# Side-chain preferences of a nanobody against a scabies mite protein

The target was hydroxysteroid dehydrogenase-like protein 2 from the mite Sarcoptes scabiei, and the sequence used may represent a single domain.

Target sequence: MSSKANQFVCKLNHRGLCSQSDATMQIFEKAKPMIDDEMKKKINGTILFQVSGRNYFFKAQEAEPLTIEKVDEAPKADVTMITEEETFLKIATGKTKPAVAFMSGKLKIRGNIELAMRAEVMFKAIQNKGDE

The site lay toward the C-terminal end, where helices, a strand and nearby loops presented hydrophobic side chains alongside charged ones. The binder was a nanobody of 118 residues, numbered sequentially rather than by an antibody scheme.

Starting nanobody: QVQLQESGGGLVQAGGSLRLSCAASAADFRLFFIGWYRQAPGKERAAAAAADGNGDSDAADSVKGRFTISRDNAKNTVYLQMNSLKPEDTAVYYCAAVIPGEDNEPYWGQGTQVTVSS

Modelled complex:
């Protein structure tokens, strides 16, 4: 009987396998189901997250479905937030607040500041989901 | 267009507390991120604490648990409560305000000296 059940053991062994996973996108995917219609209405706008040079386009417009997409070309957004992945993950897990990251030069914000502040509900949802 | 005035600095013994205040003259104070920086002798100015327009705030890792920033948008004022002070906290403390949606330099106050003696 072959033990092919372990066929992906090498993928568990930490090669760039492997998983090819995008830690930033994993955070967004875990947070997406926690963003209900009230949070979407409260945000009511678009956010471009540029994390270590990668673009993640978050749309929370009241009349459209909520979407979070990794995109190759940066679209126009109501607010753009620019950071490195290490800083993004600290913000997402609650280890750093966005205002401290910004004032330390680790986060840049362009565009609609009030929308950025309303979007903090998404970060708080990410913080709770990160416990799993 | 924005002027910041710090107050509350001074000499304090180790283990003591001080509360700094920063009064701002600014339209739309809520749009600014406001923070406290400090510059110890021979060191670069570094962020100690910051708050956004909604008052969501934190202190930098080096002073977390001892320093607390708070913000009163009705009075255009931000405060830094400094507890359990150590001689290493001796520095000039500056209030700074910046609109994050623009690529501008922060507005700075003139600074207030905090000296913590053994």
């Amino acid at each position: 009987m072959s033990s092919k059940a372990n066929q992906f053991v090498c993928k568990l062994n930490h090669r760039g396998l492997c998983s090819q996973s995008d830690a930033t996108m994993q955070i967004f995917e875990k947070a997406k189901p926690m963003i209900d219609d009230e949070m979407k209405k409260k945000i009511n706008g678009t956010i471009l997250f540029q994390v270590s040079g990668r673009n993640y386009f978050f749309k929370a417009q009241e009349a459209e479905p909520l979407t979070i997409e990794k995109v190759d070309e940066a679209p126009k957004a109501d607010v753009t937030m620019i950071t490195e992945e290490e800083t993004f993950l600290k913000i997402a897990t609650g280890k750093t607040k966005p205002a401290v990251a910004f004032m330390s030069g680790k986060l840049k914000i362009r565009g609609n500041i009030e929308l950025a502040m309303r979007a903090e509900v998404m970060f708080k949802a990410i913080q709770n989901k990160g416990d799993e | 267009q924005v002027q910041l005035q710090e107050s509350g600095g001074g000499l304090v013994q180790a283990g003591g507390s001080l509360r700094l205040s920063c009064a701002a003259s600014a339209a739309d104070f809520r749009l600014f991120f406001i923070g406290w920086y400090r510059q110890a002798p021979g060191k670069e100015r570094a962020a100690a604490a910051a708050a956004d327009g909604n008052g969501d705030s934190d202190a930098a890792d080096s002073v977390k648990g001892r320093f607390t920033i708070s913000r009163d948008n009705a009075k255009n004022t931000v405060y830094l409560q400094m507890n359990s002070l150590k001689p290493e906290d001796t520095a000039v403390y500056y209030c700074a305000a910046v609109i994050p949606g623009e690529d501008n330099e922060p507005y700075w106050g003139q600074g207030t000296q905090v000296t913590v003696s053994s």

Initially, binder F33, A50, V98, I99 and P100 covered a hydrophobic patch made of target A99, V100, F102, M103, I109 and I113, while binder D56 formed a salt bridge with target K97. Each mutant was built on and compared with the template, the best design up to that point. All structures and outcomes reflect a prediction model's view of the interface, and none was measured in a laboratory.

## The CDR2 loop

N54F left predicted binding about the same. The binder's asparagine had only grazed target E120, whereas the phenylalanine lay against target M117. The pose shifted, bringing binder F32 onto target I113 and E114 and binder F33 onto target M103, but taking binder P100 off target F102 and I109. These changes may have cancelled out, and the template was kept.

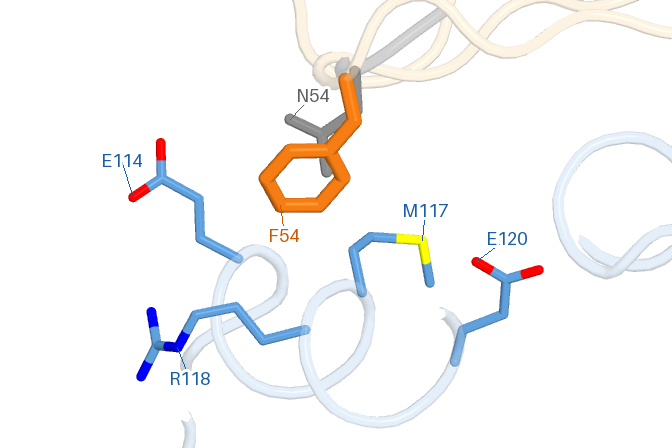
N54F near target E114, M117, R118 and E120, with the old side chain gray, the new one orange and target residues blue. In every panel, a dashed line is a polar contact in that particular model; only those that persist from model to model count as bonds in the text.

With S57G, computed binding went up sharply, and this mutant became the template. The contacts did not explain the gain, since serine and glycine alike only brushed target K97. Glycine permits backbone angles that other residues disfavor, so it may have let CDR2 settle more comfortably.

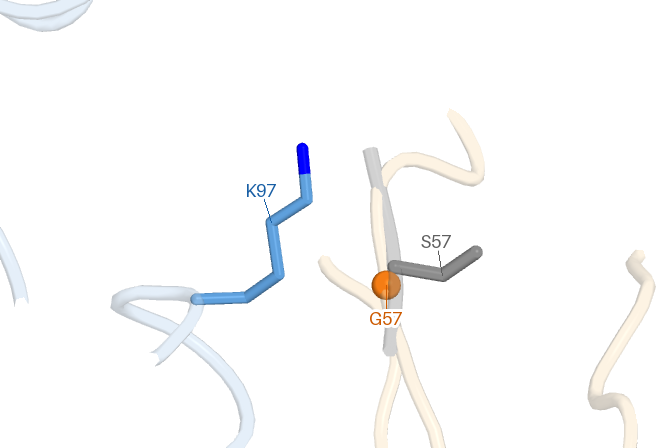
S57G beside target K97.

On the new template, N54F again made little difference to predicted binding. A glancing contact with target M117 became packing against M117 and V121, and binder D56 came to rest on target K124. Although an aromatic ring suits such nonpolar neighbors, the substitution was not retained.

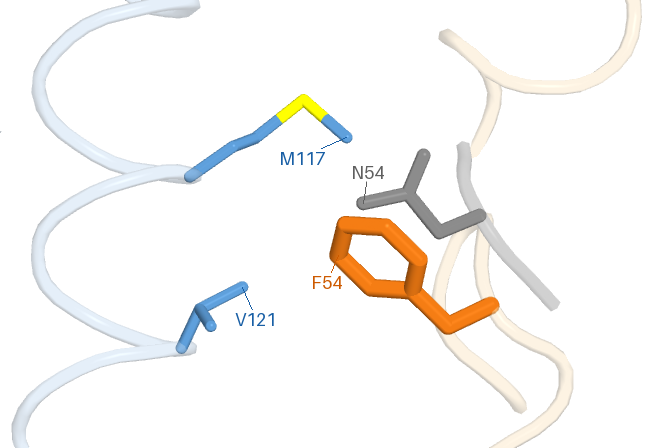
N54F with target M117 and V121.

## The hydrophobic patch and its charged rim

F33H, in CDR1, gave weaker predicted binding. Histidine kept the phenylalanine's contacts with target A99 and F102 and added M103, while binder D56 gained packing on target K124 and moved clear of the like-charged E120. Since none of this looked harmful, the likely cost was placing a polar ring on a surface that offered its nitrogens few hydrogen-bond partners.

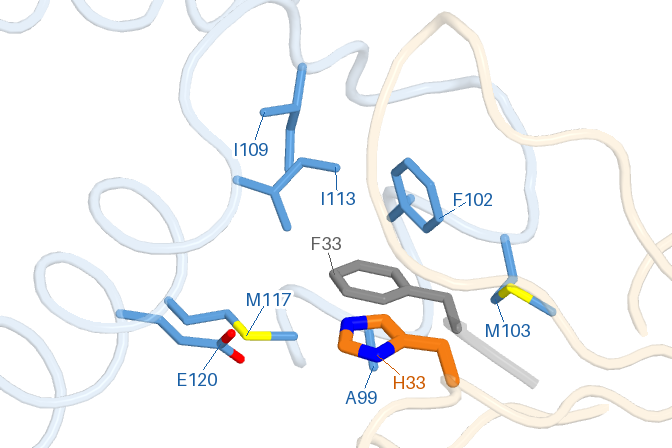
F33H among target A99, F102, M103, I109 and I113.

Computed binding was essentially unchanged by D56N, which was set aside. The binder's aspartate had formed salt bridges with target K97 and K124, but had also sat close to the acidic E120. Asparagine made only faint contact with target A99, E120 and K124. Removing the charge probably gave up attraction and repulsion in similar measure.

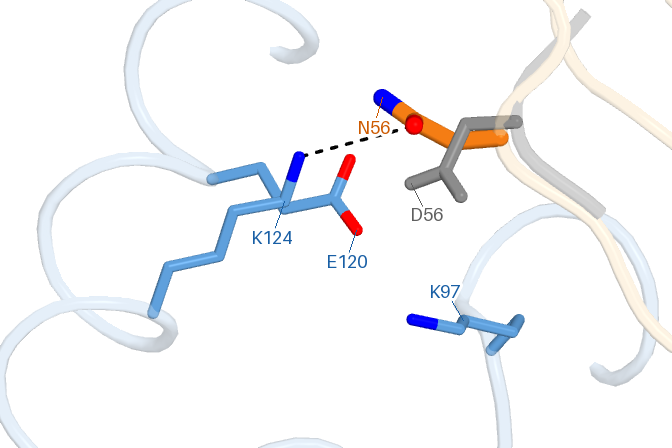
D56N near target K97, E120 and K124.

F32V/N54F strengthened predicted binding and became the template. Binder F32 had held no consistent contact, but the smaller valine packed against target I113 and M117, while F54 only skimmed target V121. In CDR3, N104 gained hydrogen bonds to the backbone of target I109 and G111, and P100 exchanged target F102 for E114. Binder D58 lost its packing on target K97, and K64 its hydrogen bond to target K95. Because N54F alone had been neutral, the gain probably required the valine, either by itself or together with F54.

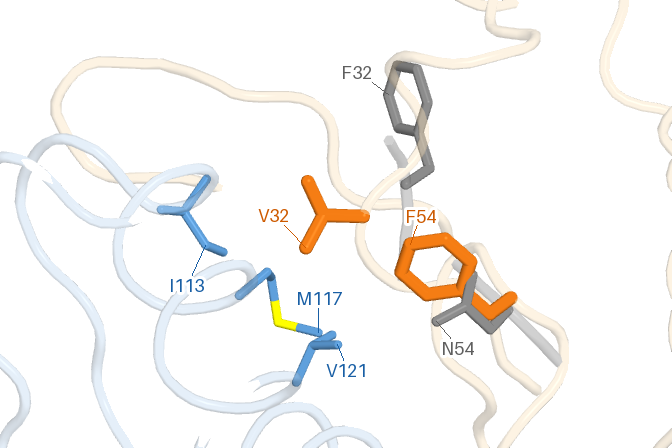
F32V/N54F with target I113, M117 and V121, the old binder laid onto the new pose.

Predicted binding was far weaker for F33I/D56N. Binder F33 had by then spanned target P98, A99, F102, I109, I113 and M117, whereas isoleucine reached only F102 and M103. Position 56 traded its salt bridges for a hydrogen bond to target E120. Binder V32 also left target I113 and M117, and N104 lost its bond to target G111. The earlier neutrality of D56N cast suspicion on the shrunken coverage at position 33, although that result came from a different template.

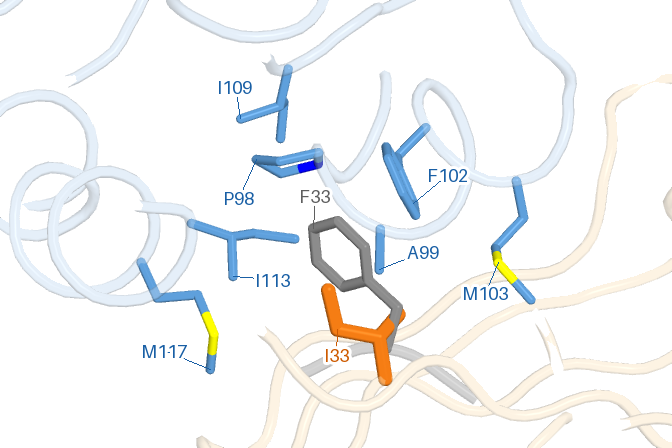
F33I against target P98, A99, F102, M103, I109, I113 and M117.

F33I/G53N/D56N/P100A raised computed binding, and all its substitutions were carried forward. This time binder I33 covered target A99, F102, M103, I113 and M117, and N56 hydrogen-bonded to both target E120 and K124. Where binder G53 had made no lasting contact, asparagine hydrogen-bonded to target E114. Binder V32 also packed on target E114, and F54 on E114 and R118. Binder A100 scarcely reached target E114, whereas the proline had rested on it and on I113.

This mutant differed from the preceding one only by G53N/P100A, so one or both of those substitutions reversed the outcome. The new hydrogen bond may have secured CDR2, or removing the proline may have let the loops reseat.

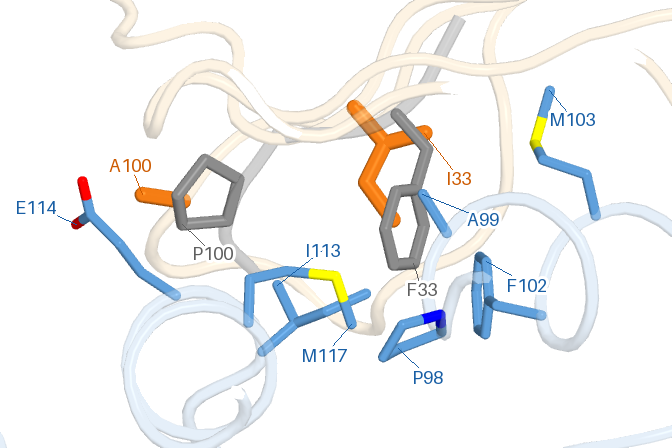
F33I and P100A with target A99, F102, M103, I113, E114 and M117.

## The surface around target M103

Computed binding fell steeply with R30F/I33Q/A51G/V98A, and the complex could not be modelled with confidence. In the template, binder R30 had formed a salt bridge with target E114, I33 had filled the hydrophobic patch, A51 had grazed target A99, and V98 had rested on target F102 and I113. The mutant removed a complementary charge, put an amide on the patch and trimmed nonpolar bulk. Any of these could have contributed.

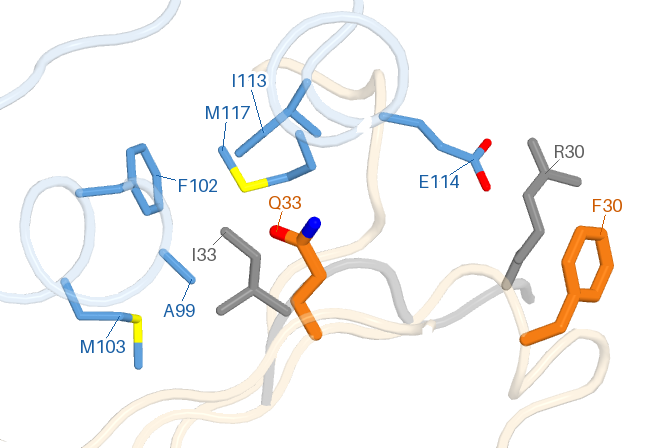
I33Q and R30F near target F102, M103, I113 and E114, the mutant laid onto the template's pose.

G35K was expected to hurt binding severely and yielded no reliable pose. The binder's glycine, at the end of CDR1, had been in slight contact with target M103. A long, charged side chain probably found neither space nor a partner there.

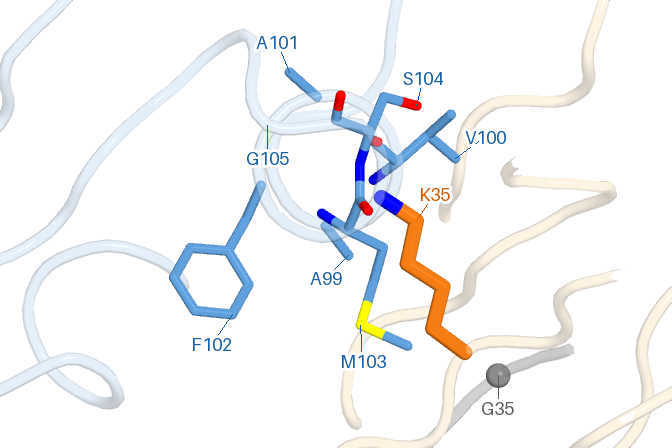
G35K near target V100, F102, M103 and S104, the mutant laid onto the template's pose.

For G35I/D52S/F54Y/I99V, predicted binding was much weaker, again without a trustworthy pose. Binder D52 had packed on target M117 despite the nearby like charge of E120, F54 had lain along target E114, M117 and R118, and I99 had made no stable contact. The effects could not be separated, but crowding of target M103 by the isoleucine at position 35 would fit the lysine result.

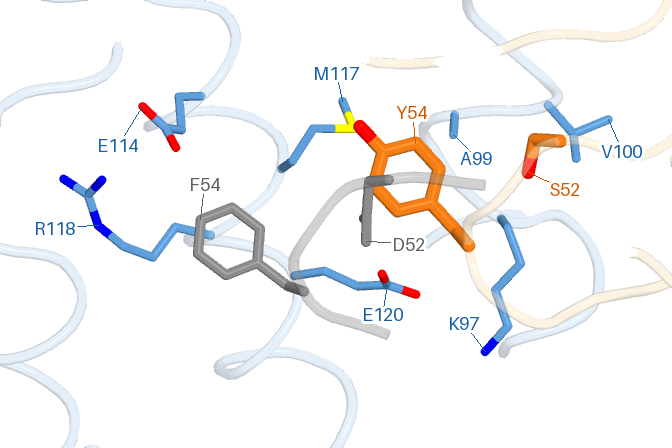
F54Y and D52S near target E114, M117, R118 and E120, the mutant laid onto the template's pose.

G35D/N56Q sent computed binding far down and left the binder's placement uncertain. Aspartate introduced bulk and charge where glycine had adjoined target M103. Glutamine kept the amide with which binder N56 had bonded to target E120 and K124, but on a longer arm. Position 35 was again a suspect, though neither substitution was isolated.

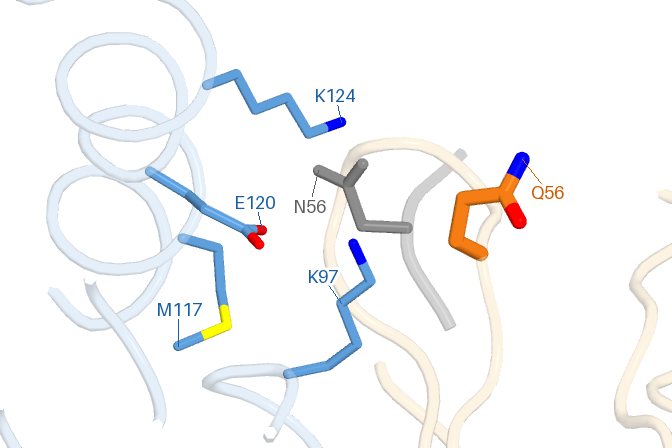
N56Q near target K97, M117, E120 and K124, the mutant laid onto the template's pose.

Predicted binding held roughly level with F29R/I33P/I34M/I99V, and the template stayed in place. Binder positions 29 and 99 had no persistent target contact before or after, and M34 gained only a light touch on target M103. Proline at position 33 lost target A99 and M117 but kept F102, M103 and I113. Its nonpolar ring apparently covered enough of the patch in this setting.

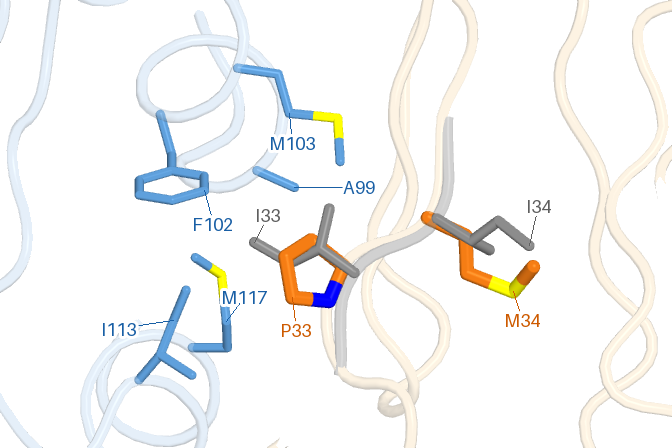
I33P and I34M with target A99, F102, M103, I113 and M117.

## The strand edge and the helical face

F54I/N56I/I99M/N104M weakened predicted binding greatly. Binder N104 had hydrogen-bonded to the backbone of target I109 and G111 and packed on I113; methionine, whose side chain lacks the amide, kept none of this. Binder I54 lost the ring's contacts with target E114, M117 and R118, and I56 merely leaned on target K124 instead of hydrogen-bonding. Position 99 remained unengaged. Binder R30 and V32 also lost packing on target E114, and I33 on target I113, suggesting a general loosening that could not be assigned to one substitution.

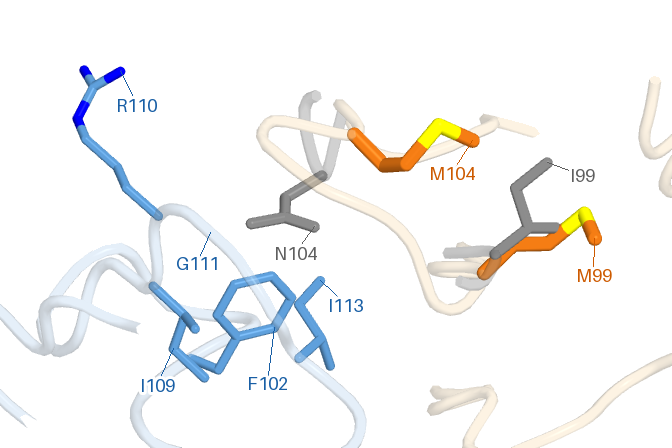
N104M and I99M near target F102, I109, R110, G111 and I113.

G35Y brought a large drop in computed binding, with no dependable pose. A bulky ring replaced the glycine next to target M103. Basic, acidic, aliphatic and aromatic residues at this binder position had now all accompanied large losses, lysine and tyrosine on their own. Lack of room was therefore a likelier explanation than any particular chemistry.

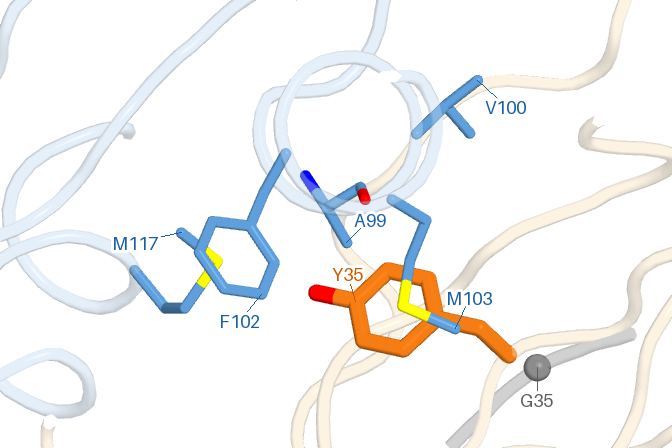
G35Y near target A99, V100, F102 and M103, the mutant laid onto the template's pose.

V32L/I33P was expected to hurt binding badly. Binder V32 had packed on target I113 and E114, but the longer leucine only brushed I113 and M117. Proline kept target F102, I113 and M117 while losing A99 and M103. Binder E102 gained a backbone hydrogen bond with target G111, yet binder R30 and F54 lost their packing on target E114, and N53 its hydrogen bond. As I33P had been tolerated in another combination, leucine or its pairing with proline may have displaced the loops from that glutamate.

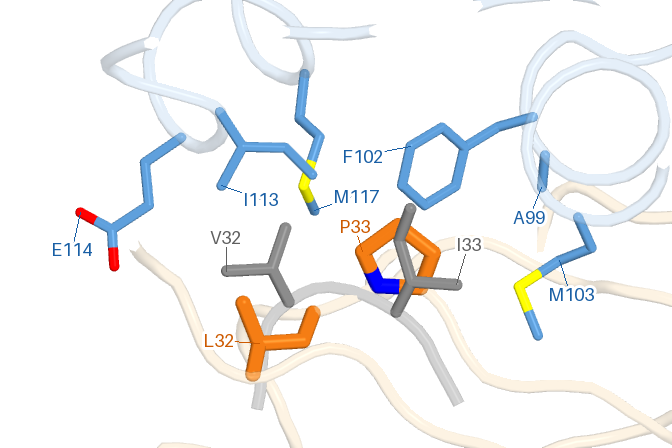
I33P and V32L with target A99, F102, M103, I113, E114 and M117.

With N56L, predicted binding was weaker. The binder's hydrogen bonds to target E120 and K124 gave way to simple packing on E120, and binder F54 slipped off target E114. Leucine resembles asparagine in size, so the loss probably reflected a nonpolar group placed between charged neighbors.

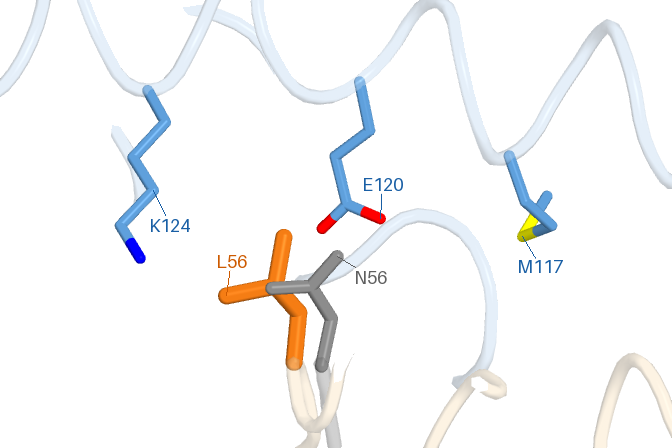
N56L with target M117, E120 and K124.

## What the target asked of a binder

The best design overall carried F32V/F33I/G53N/N54F/D56N/S57G/P100A. Its interface was modelled with confidence, and its predicted binding was far stronger than that of the starting nanobody.

Final nanobody: QVQLQESGGGLVQAGGSLRLSCAASAADFRLVIIGWYRQAPGKERAAAAAADNFGNGDAADSVKGRFTISRDNAKNTVYLQMNSLKPEDTAVYYCAAVIAGEDNEPYWGQGTQVTVSS

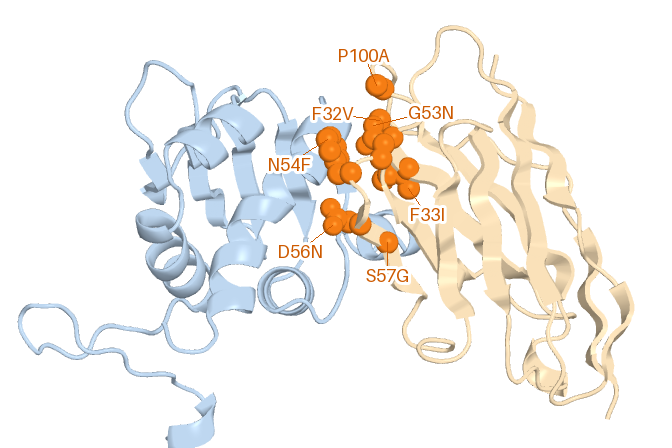
The whole final complex, with the target pale blue, the binder pale orange and side chains that differ from the start as orange spheres.

The predictions favored nonpolar coverage of target A99, V100, F102, M103, I113 and M117, supplied by binder V32, I33, A47, A50 and V98. Position 32 did best with a compact valine. Position 33 suited a hydrophobic residue, although the merit of isoleucine or proline depended on the accompanying substitutions. Glycine was preferred at position 35, apparently to leave room for target M103, and at position 57, for reasons the contacts did not reveal.

Around this center, the favored design matched the target's polar groups. Binder R30 and N53 engaged target E114, with F54 lying along the same helix, and the amide of N56 bridged target E120 and K124. Binder N104 hydrogen-bonded to the backbone of target I109 and G111, as did framework Y37 to that of M103 and K64 to that of K95. Most of these roles were inferred from contacts rather than isolated substitutions.

The predictions argued most clearly against any added side chain at binder position 35, a polar residue at 33 and a hydrophobic one at 56. They also disfavored combinations that loosened the hold on target E114 or stripped the hydrogen bonds of binder N104.